Side-chain substitutions in a minibinder against a YacL family protein

A methionine on a strand of the target, a YacL family protein from Thalassotalea, lies against the second helix of a 64-residue minibinder. Around it, the site mixes hydrophobic side chains with acidic ones. All structures here are computed, and each change in binding reflects how a structure prediction model rates that mutant's interface, with nothing measured.

Target sequence: MEYQFSHDTTSGNFRAKFNTEHQVFGQWLETEIGSNQANLSKVLKMLDGVAHTHQQDIKYVGHQYTLVLSNEDAIIALNASLEGEEMSENLAEQALEFDETESAMCGIDDFHQLMLAWANFLTK

Starting binder: SKRARQLAIYERMMEILRELEERYRNAEDEEERAELEKKIARAKRKIKIFVKLWKFFLRQEASQ

Predicted complex (target, then binder):
């Protein structure tokens, strides 16, 4: 998982550009976390929770995306794809071939490093 | 039922993967083989995400 952070001074937004497979992580990071310290702290606390207790999967439900954490993985998925939007046989075929914008997964250590890197970026 | 629907989707995704793997085994052209390898890797990753999300939903129901 590869990413670059930047500050768009025209819009005032913080940007996160990812490799193609992980683009949804950038969209989630920009829209659900941004520079919001409360949301960032919540995700970091969730990471500590899954690391220490081996609890059941923990979720963070945002406005557009849901983060699911386990002791092995971090998954981000578009809420529309989770809330009973029909996943027909044709839709499943399309999702398997090309759709990198609805969900993505990375290892939990990579996600932890991402969140630390974002936190550090925001202090610059 | 959600479980029957999720199982049907999973079975269809697995069928698509098997079809891609059959095409890979029968491919004569190196470019076609390389492209099928990429499609197979993506399909396996998407199926893994689907299964993990489905396990999350099952746990959520059990804890009700």
């Amino acid at each position: 998982m590869e990413y670059q952070f930047s500050h768009d001074t025209t819009s005032g937004n913080f940007r996160a550009k990812f490799n193609t497979e992980h683009q949804v992580f950038g969209q989630w990071l920009e829209t659900e976390i941004g520079s919001n310290q409360a949301n960032l702290s919540k995700v970091l606390k969730m990471l500590d929770g899954v690391a220490h207790t081996h609890q059941q999967d923990i979720k963070y439900v945002g406005h557009q995306y849901t983060l699911v954490l386990s002791n092995e993985d971090a998954i981000i998925a578009l809420n529309a794809s989770l809330e009973g939007e029909e996943m027909s046989e044709n839709l499943a075929e399309q999702a398997l071939e090309f759709d990198e914008t609805e969900s993505a997964m990375c290892g939990i250590d990579d996600f932890h490093q991402l969140m630390l890197a974002w936190a550090n970026f925001l202090t610059k | 039922s959600k479980r029957a629907r999720q199982l049907a989707i999973y079975e269809r995704m697995m069928e698509i993967l098997r079809e891609l793997e059959e095409r890979y085994r029968n491919a004569e052209d190196e470019e076609e083989r390389a492209e099928l390898e990429k499609k197979i890797a993506r399909a396996k990753r998407k199926i893994k995400i689907f299964v993990k999300l489905w396990k999350f939903f099952l746990r959520q129901e059990a804890s009700q």

At the start, the binder's first helix rests on a helical stretch of the target from Met87 to Leu96. Its second helix covers target Ile75, Ala104 and Met105, and pairs basic side chains with the surrounding acids. Each mutant is made from and compared with the parent sequence, the best design so far.

What does Arg45Lys + Lys52Pro + Leu53Val do? The mutant is predicted to bind more weakly. In the parent sequence, these second-helix residues pair with target Glu21, Glu72 and Asp73 and cover Ile75. The mutant cannot be placed reliably. Proline may disrupt the helix, but its effect is not isolated.

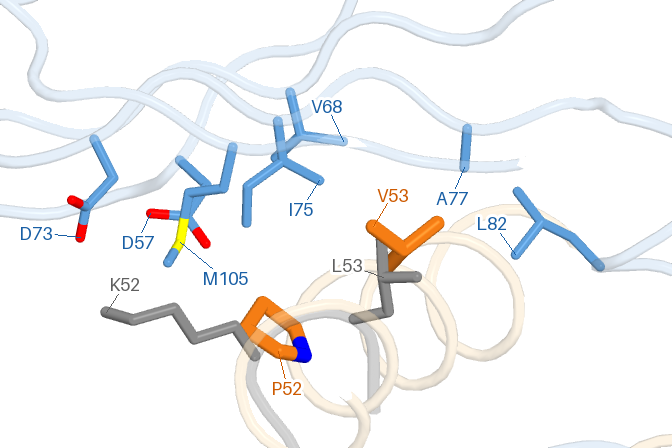
Lys52Pro and Leu53Val, with old side chains gray, new ones orange, and target residues including Asp73, Ile75 and Met105 blue. These views use one predicted model apiece and draw its polar contacts as dashes; only those that persist from model to model count as bonds in the text.

How does Arg45His fare? It scores level with the parent sequence. Arginine's salt bridge to target Glu21 gives way to histidine resting against target Met105, so that bridge appears replaceable.

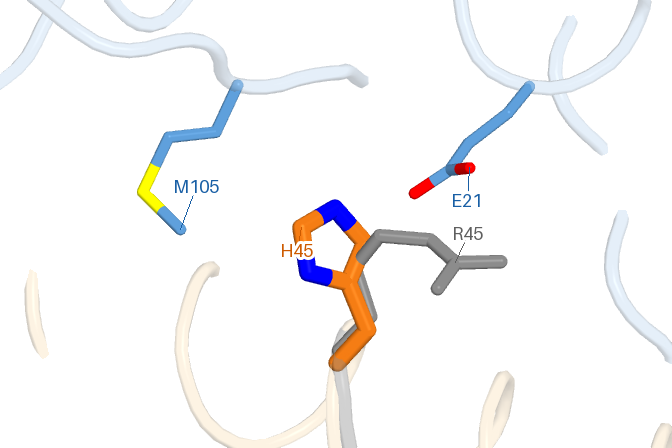
Arg45His with target Glu21 and Met105.

What about Leu53Asp + Arg59Trp? Predicted affinity falls. The pair removes a leucine lying on target Ile75 and an arginine paired with target Asp57. The new pose is uncertain, though burying a charge on a hydrophobic strand is a plausible cost.

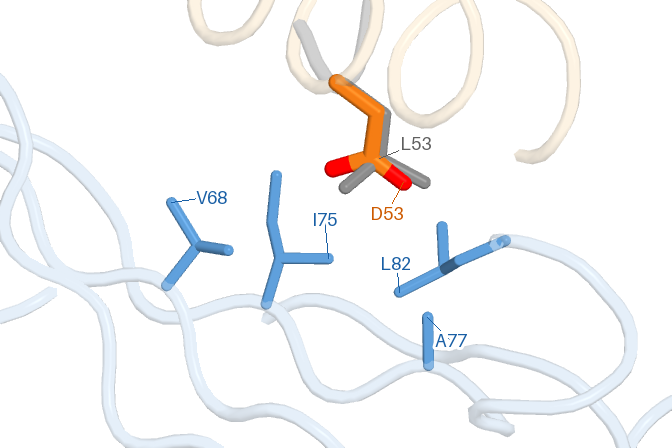
Leu53Asp overlaid on the parent pose, with target Val68, Ile75 and Leu82.

And Arg42Met + Leu53Asp? It is disfavored by the calculation and yields no dependable pose. Methionine cannot keep arginine's salt bridge to target Glu100. Since both Leu53Asp mutants lose ground, suspicion falls on the aspartate, although it is never tested alone.

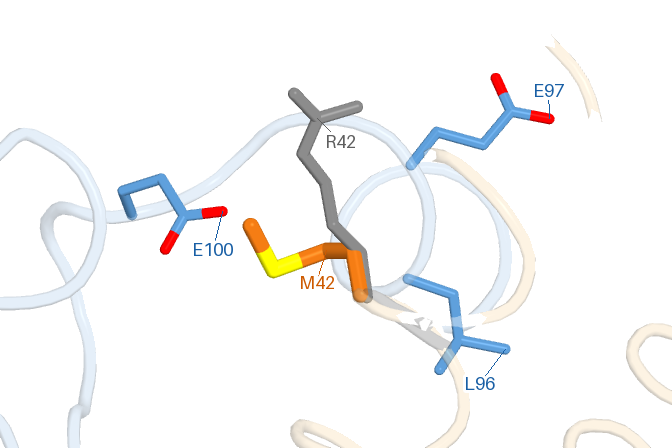
Arg42Met overlaid on the parent pose, with target Leu96, Glu97 and Glu100.

What follows from Ile47Phe + Lys52Trp? The result is a poorer predicted binder. Binder Ile47 only grazes target Leu96, whereas Lys52 pairs with target Glu72 and Asp73 and lies along Ile75 and Met105. The aromatic rings may be too bulky, but their placement is unresolved.

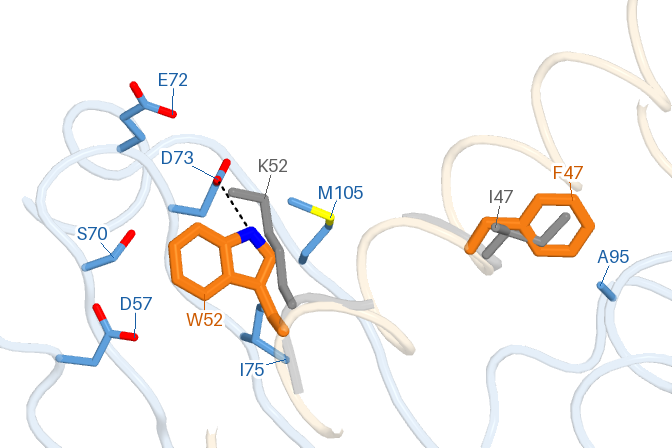
Ile47Phe + Lys52Trp with target Glu72, Asp73, Ile75 and Ala95.

Where does Ile49Val + Lys52Glu land? Predicted affinity is about unchanged. Valine keeps target Met105 but loses Ala104, and glutamate gives up lysine's salt bridges to sit near the like charge of target Asp73. New links may compensate, from binder Arg45 to target Glu100 and from binder Gln60 to the backbone of target Asp57.

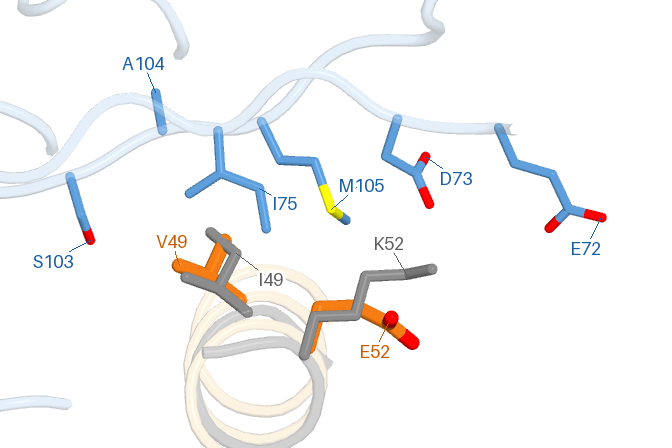
Ile49Val + Lys52Glu with target Asp73, Ala104 and Met105.

Does Arg42Lys matter? The calculation shows no clear preference. Lysine only brushes the target loop and loses the Glu100 salt bridge, while binder Arg5 gains contact with target Glu85. That bridge from position 42 seems dispensable.

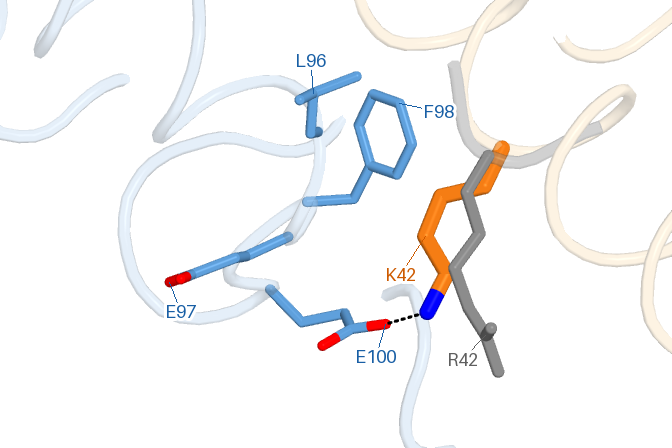
Arg42Lys with target Glu97, Phe98 and Glu100.

What does Ile9Phe do in the first helix? It scores about the same. The larger ring keeps target Met87 and reaches Ser88 and Ala92, but binder Arg12 loses its salt bridge to target Glu93, perhaps offsetting the added packing.

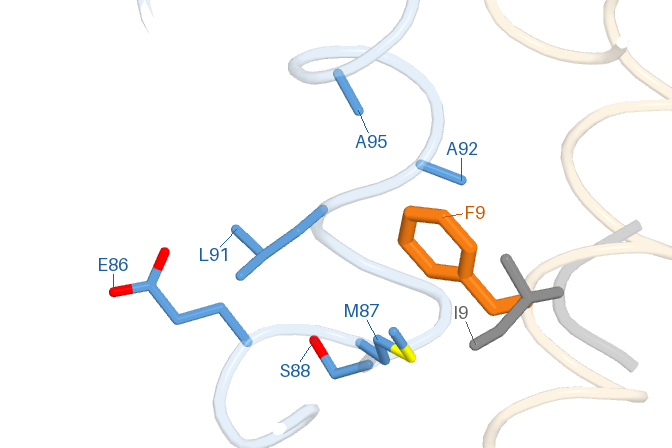
Ile9Phe with target Met87, Ser88 and Ala92.

How is Arg42Trp received? Predicted binding holds steady. In place of the salt bridge, tryptophan lies against target Asp99 and Glu100 and hydrogen-bonds to the backbone of target Leu96, apparently an even exchange.

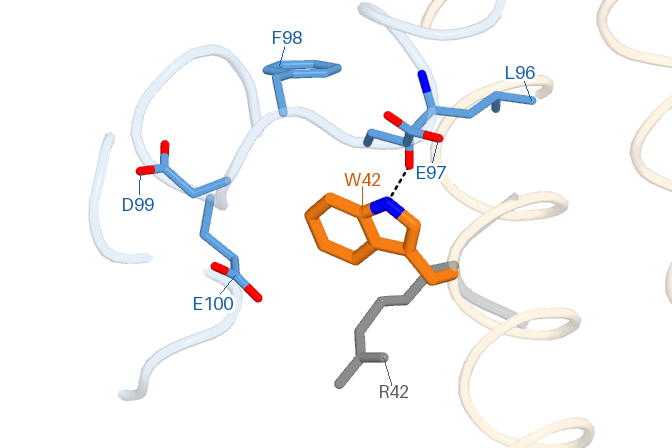
Arg42Trp with target Leu96, Asp99 and Glu100.

What comes of Ile9Leu + Lys52Ile? The pair is neither favored nor disfavored by the calculation. Binder position 9 moves from target Met87 to Leu91 and Ala92. Isoleucine at 52 keeps only target Ile75, while binder Lys48 takes over the pairing with target Asp73, which may cushion the loss.

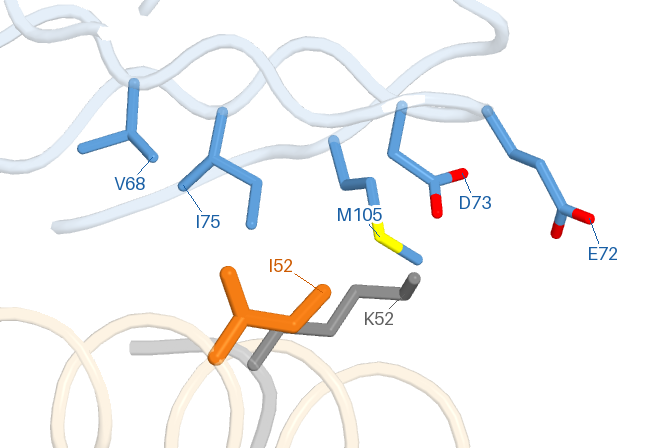
Lys52Ile with target Glu72, Asp73 and Ile75.

And Ala43Val + Phe56Thr? It scores on a par with the parent sequence, though its pose is doubtful. Binder Ala43 hardly meets target Leu96, but Phe56 covers target Asp57, Lys59 and Val68. The contacts do not explain why losing that ring costs so little.

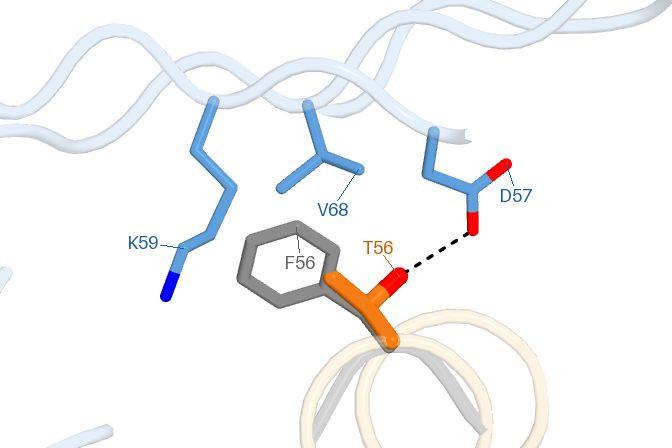
Phe56Thr with target Asp57, Lys59 and Val68.

What happens with Ile49Leu? It scores below the parent sequence. Isoleucine sits on target Ala104 and Met105, and the leucine mutant has no trustworthy placement. The two side chains are the same size, so branching may matter against this strand.

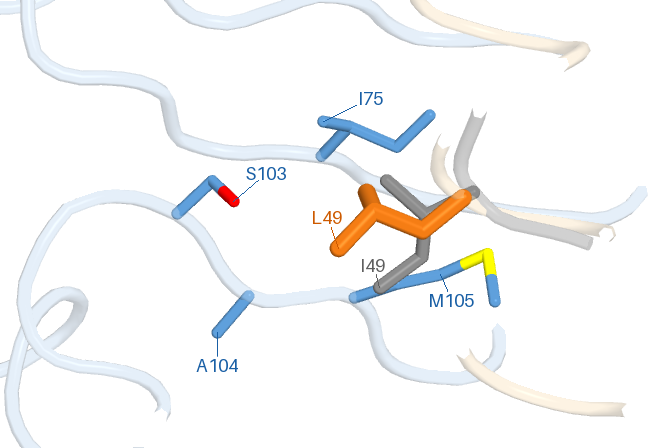
Ile49Leu with target Ala104 and Met105.

How does Lys46Trp turn out? Predicted affinity drops. Lysine runs along target Leu96 and hydrogen-bonds to the backbone of target Ser103. A rigid indole may not fit there, although the model settles on no clear arrangement.

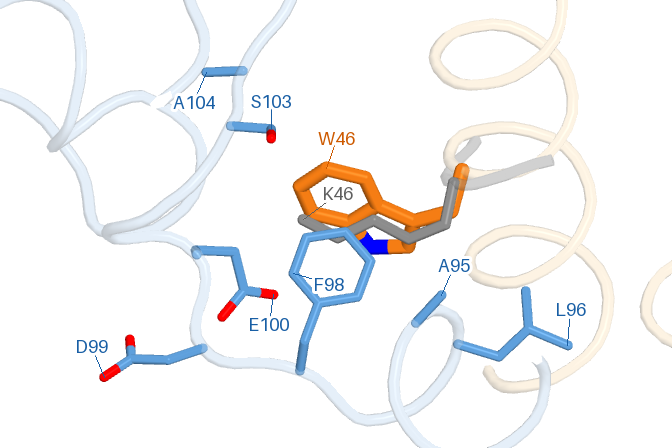
Lys46Trp with target Leu96, Glu100 and Ser103.

What about Ile49Thr? Predicted binding stays much the same, although threonine only skims the target strands and binder Lys52 leaves target Ile75. Threonine and valine both branch at the beta carbon, like isoleucine, which may be why they are tolerated where leucine is not.

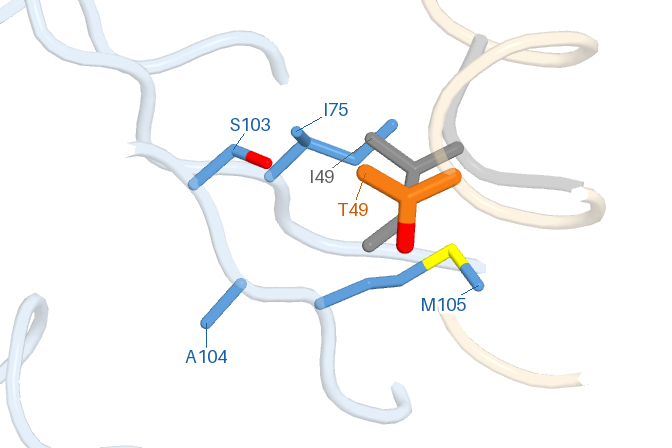
Ile49Thr with target Ile75, Ser103 and Met105.

What does Phe50Met do? The mutant is predicted to bind far more tightly and becomes the parent sequence. Neither side chain holds a steady target contact at this stage, though binder Arg45 gains a salt bridge to target Glu100. That bridge also appears in an earlier neutral mutant, so the contacts do not explain the gain. Flexible methionine may let the helices settle better.

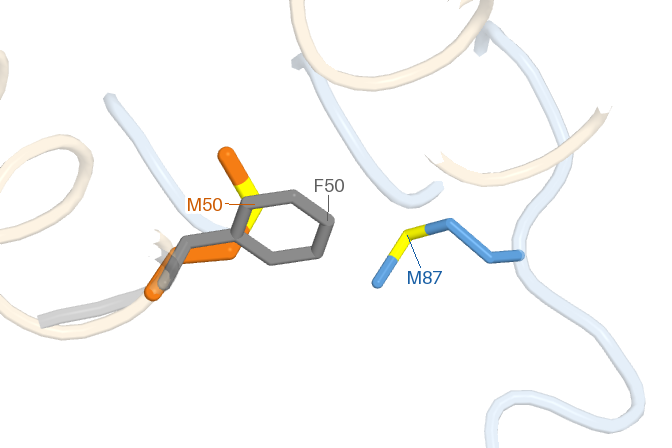
Phe50Met with target Met87.

How does Ala43Val fare alone? It is disfavored by the calculation relative to the new parent sequence. Alanine grazes target Leu96, while valine meets target Phe98 and binder Lys52 adds packing against target Asp73. Despite the added contact, valine may crowd the loop or suit the helix less well.

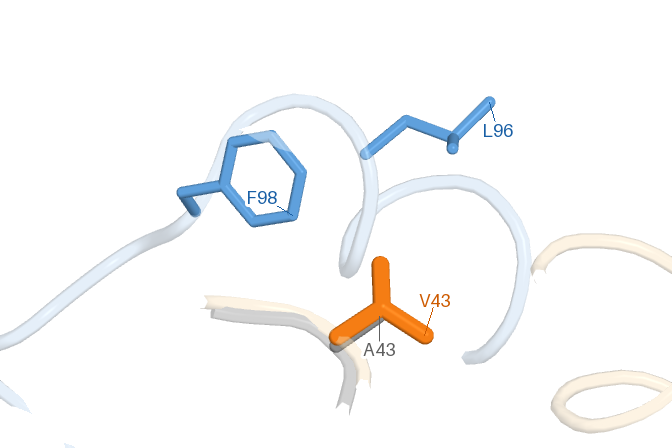
Ala43Val with target Leu96 and Phe98.

What comes of Arg42Ala + Lys46Gln? Predicted affinity rises sharply, and both substitutions are carried forward. Alanine gives up arginine's bonds to target Glu97 and Glu100 but still touches Glu100. Glutamine trades lysine's contacts with target Leu96 and Asp99 for packing against Ala95 and Glu100, and hydrogen-bonds to the side chain of target Ser103 as well as its backbone. The pose shifts, bringing binder Leu20 onto target Phe98 and breaking the salt bridge from binder Arg45 to target Glu21. Shorter side chains may let the loop sit closer, but neither substitution can be credited alone.

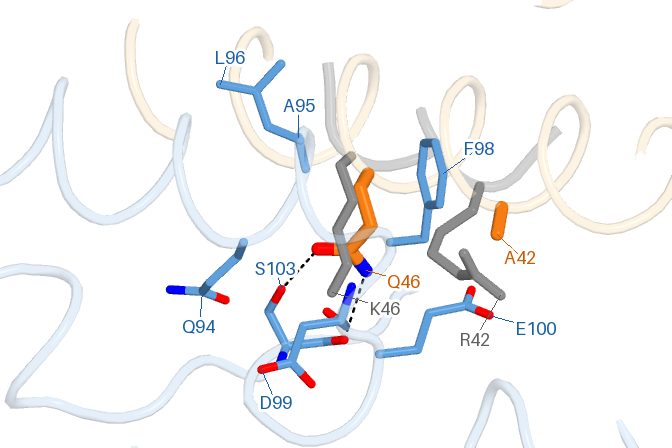
Arg42Ala + Lys46Gln with target Ala95, Phe98, Glu100 and Ser103.

Where does Ala8Ile + Arg23Phe + Gln60Glu land? It is a better predicted binder and becomes the parent sequence. Glutamate turns a hydrogen bond with target Lys59 into a salt bridge, and binder Gln46 switches its backbone partner from target Ser103 to Asp99. Binder positions 8 and 23 make no lasting target contact before or after, so the charge pair is a plausible but unproven cause.

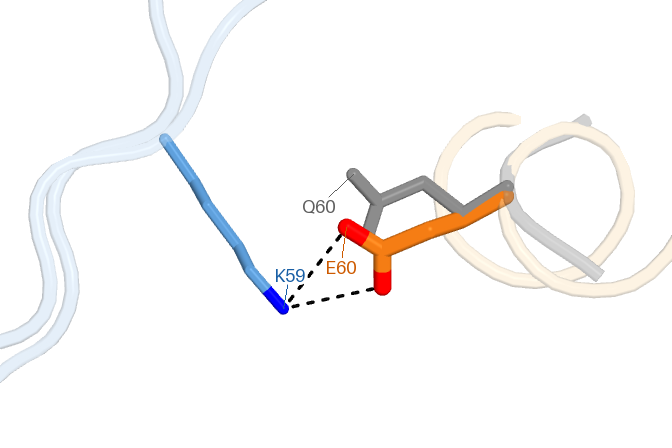
Gln60Glu with target Lys59.

And Ala43Val + Glu61Ala? It scores below the parent sequence. Binder position 43 touches target Phe98 either way, and position 61 has no steady partner. Binder Trp54 gains a hydrogen bond to target Ser88, but binder Ala42 and Gln46 lose their packing against target Phe98 and Asp99, respectively. Valine may again be disturbing the fit at the loop.

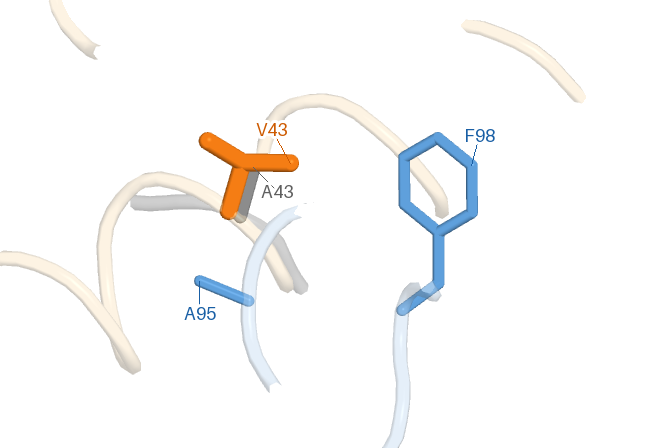
Ala43Val with target Ala95 and Phe98.

The best design overall carries Ala8Ile + Arg23Phe + Arg42Ala + Lys46Gln + Phe50Met + Gln60Glu. It is a far better predicted binder than the start, with a confidently modelled interface.

Final binder: SKRARQLIIYERMMEILRELEEFYRNAEDEEERAELEKKIAAAKRQIKIMVKLWKFFLREEASQ

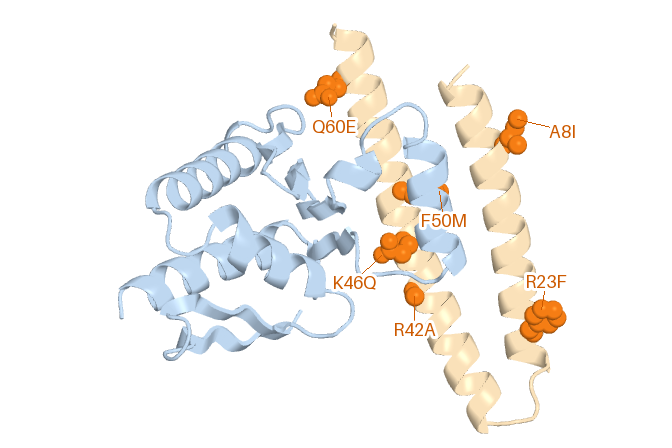
The final complex, with the target pale blue, the binder pale orange and side chains that differ from the start as orange spheres.

What, then, does this target want from a binder? The predictions favor a hydrophobic center, with binder Ile49 on target Ala104 and Met105, Leu53 on target Val68, Ile75 and Leu91, and Met13 and Ile16 on target Leu96. Methionine at binder position 50, the only substitution shown to help by itself, ends up against target Leu91 and Ala92. Beside the target's Phe98 loop, they favor alanines at binder positions 42 and 43 together with a hydrogen-bonding glutamine at 46.

At the rim, the favored design pairs binder Arg45, Lys52, Arg59 and Glu60 with opposite charges, although the salt bridges at 45 and 52 can be traded with little predicted change. The predictions argue against valine at 43 once Met50 is present, tryptophan at 46 and leucine at 49. With less certainty, because they appear only in combinations, they also disfavor proline or tryptophan at 52 and aspartate at 53.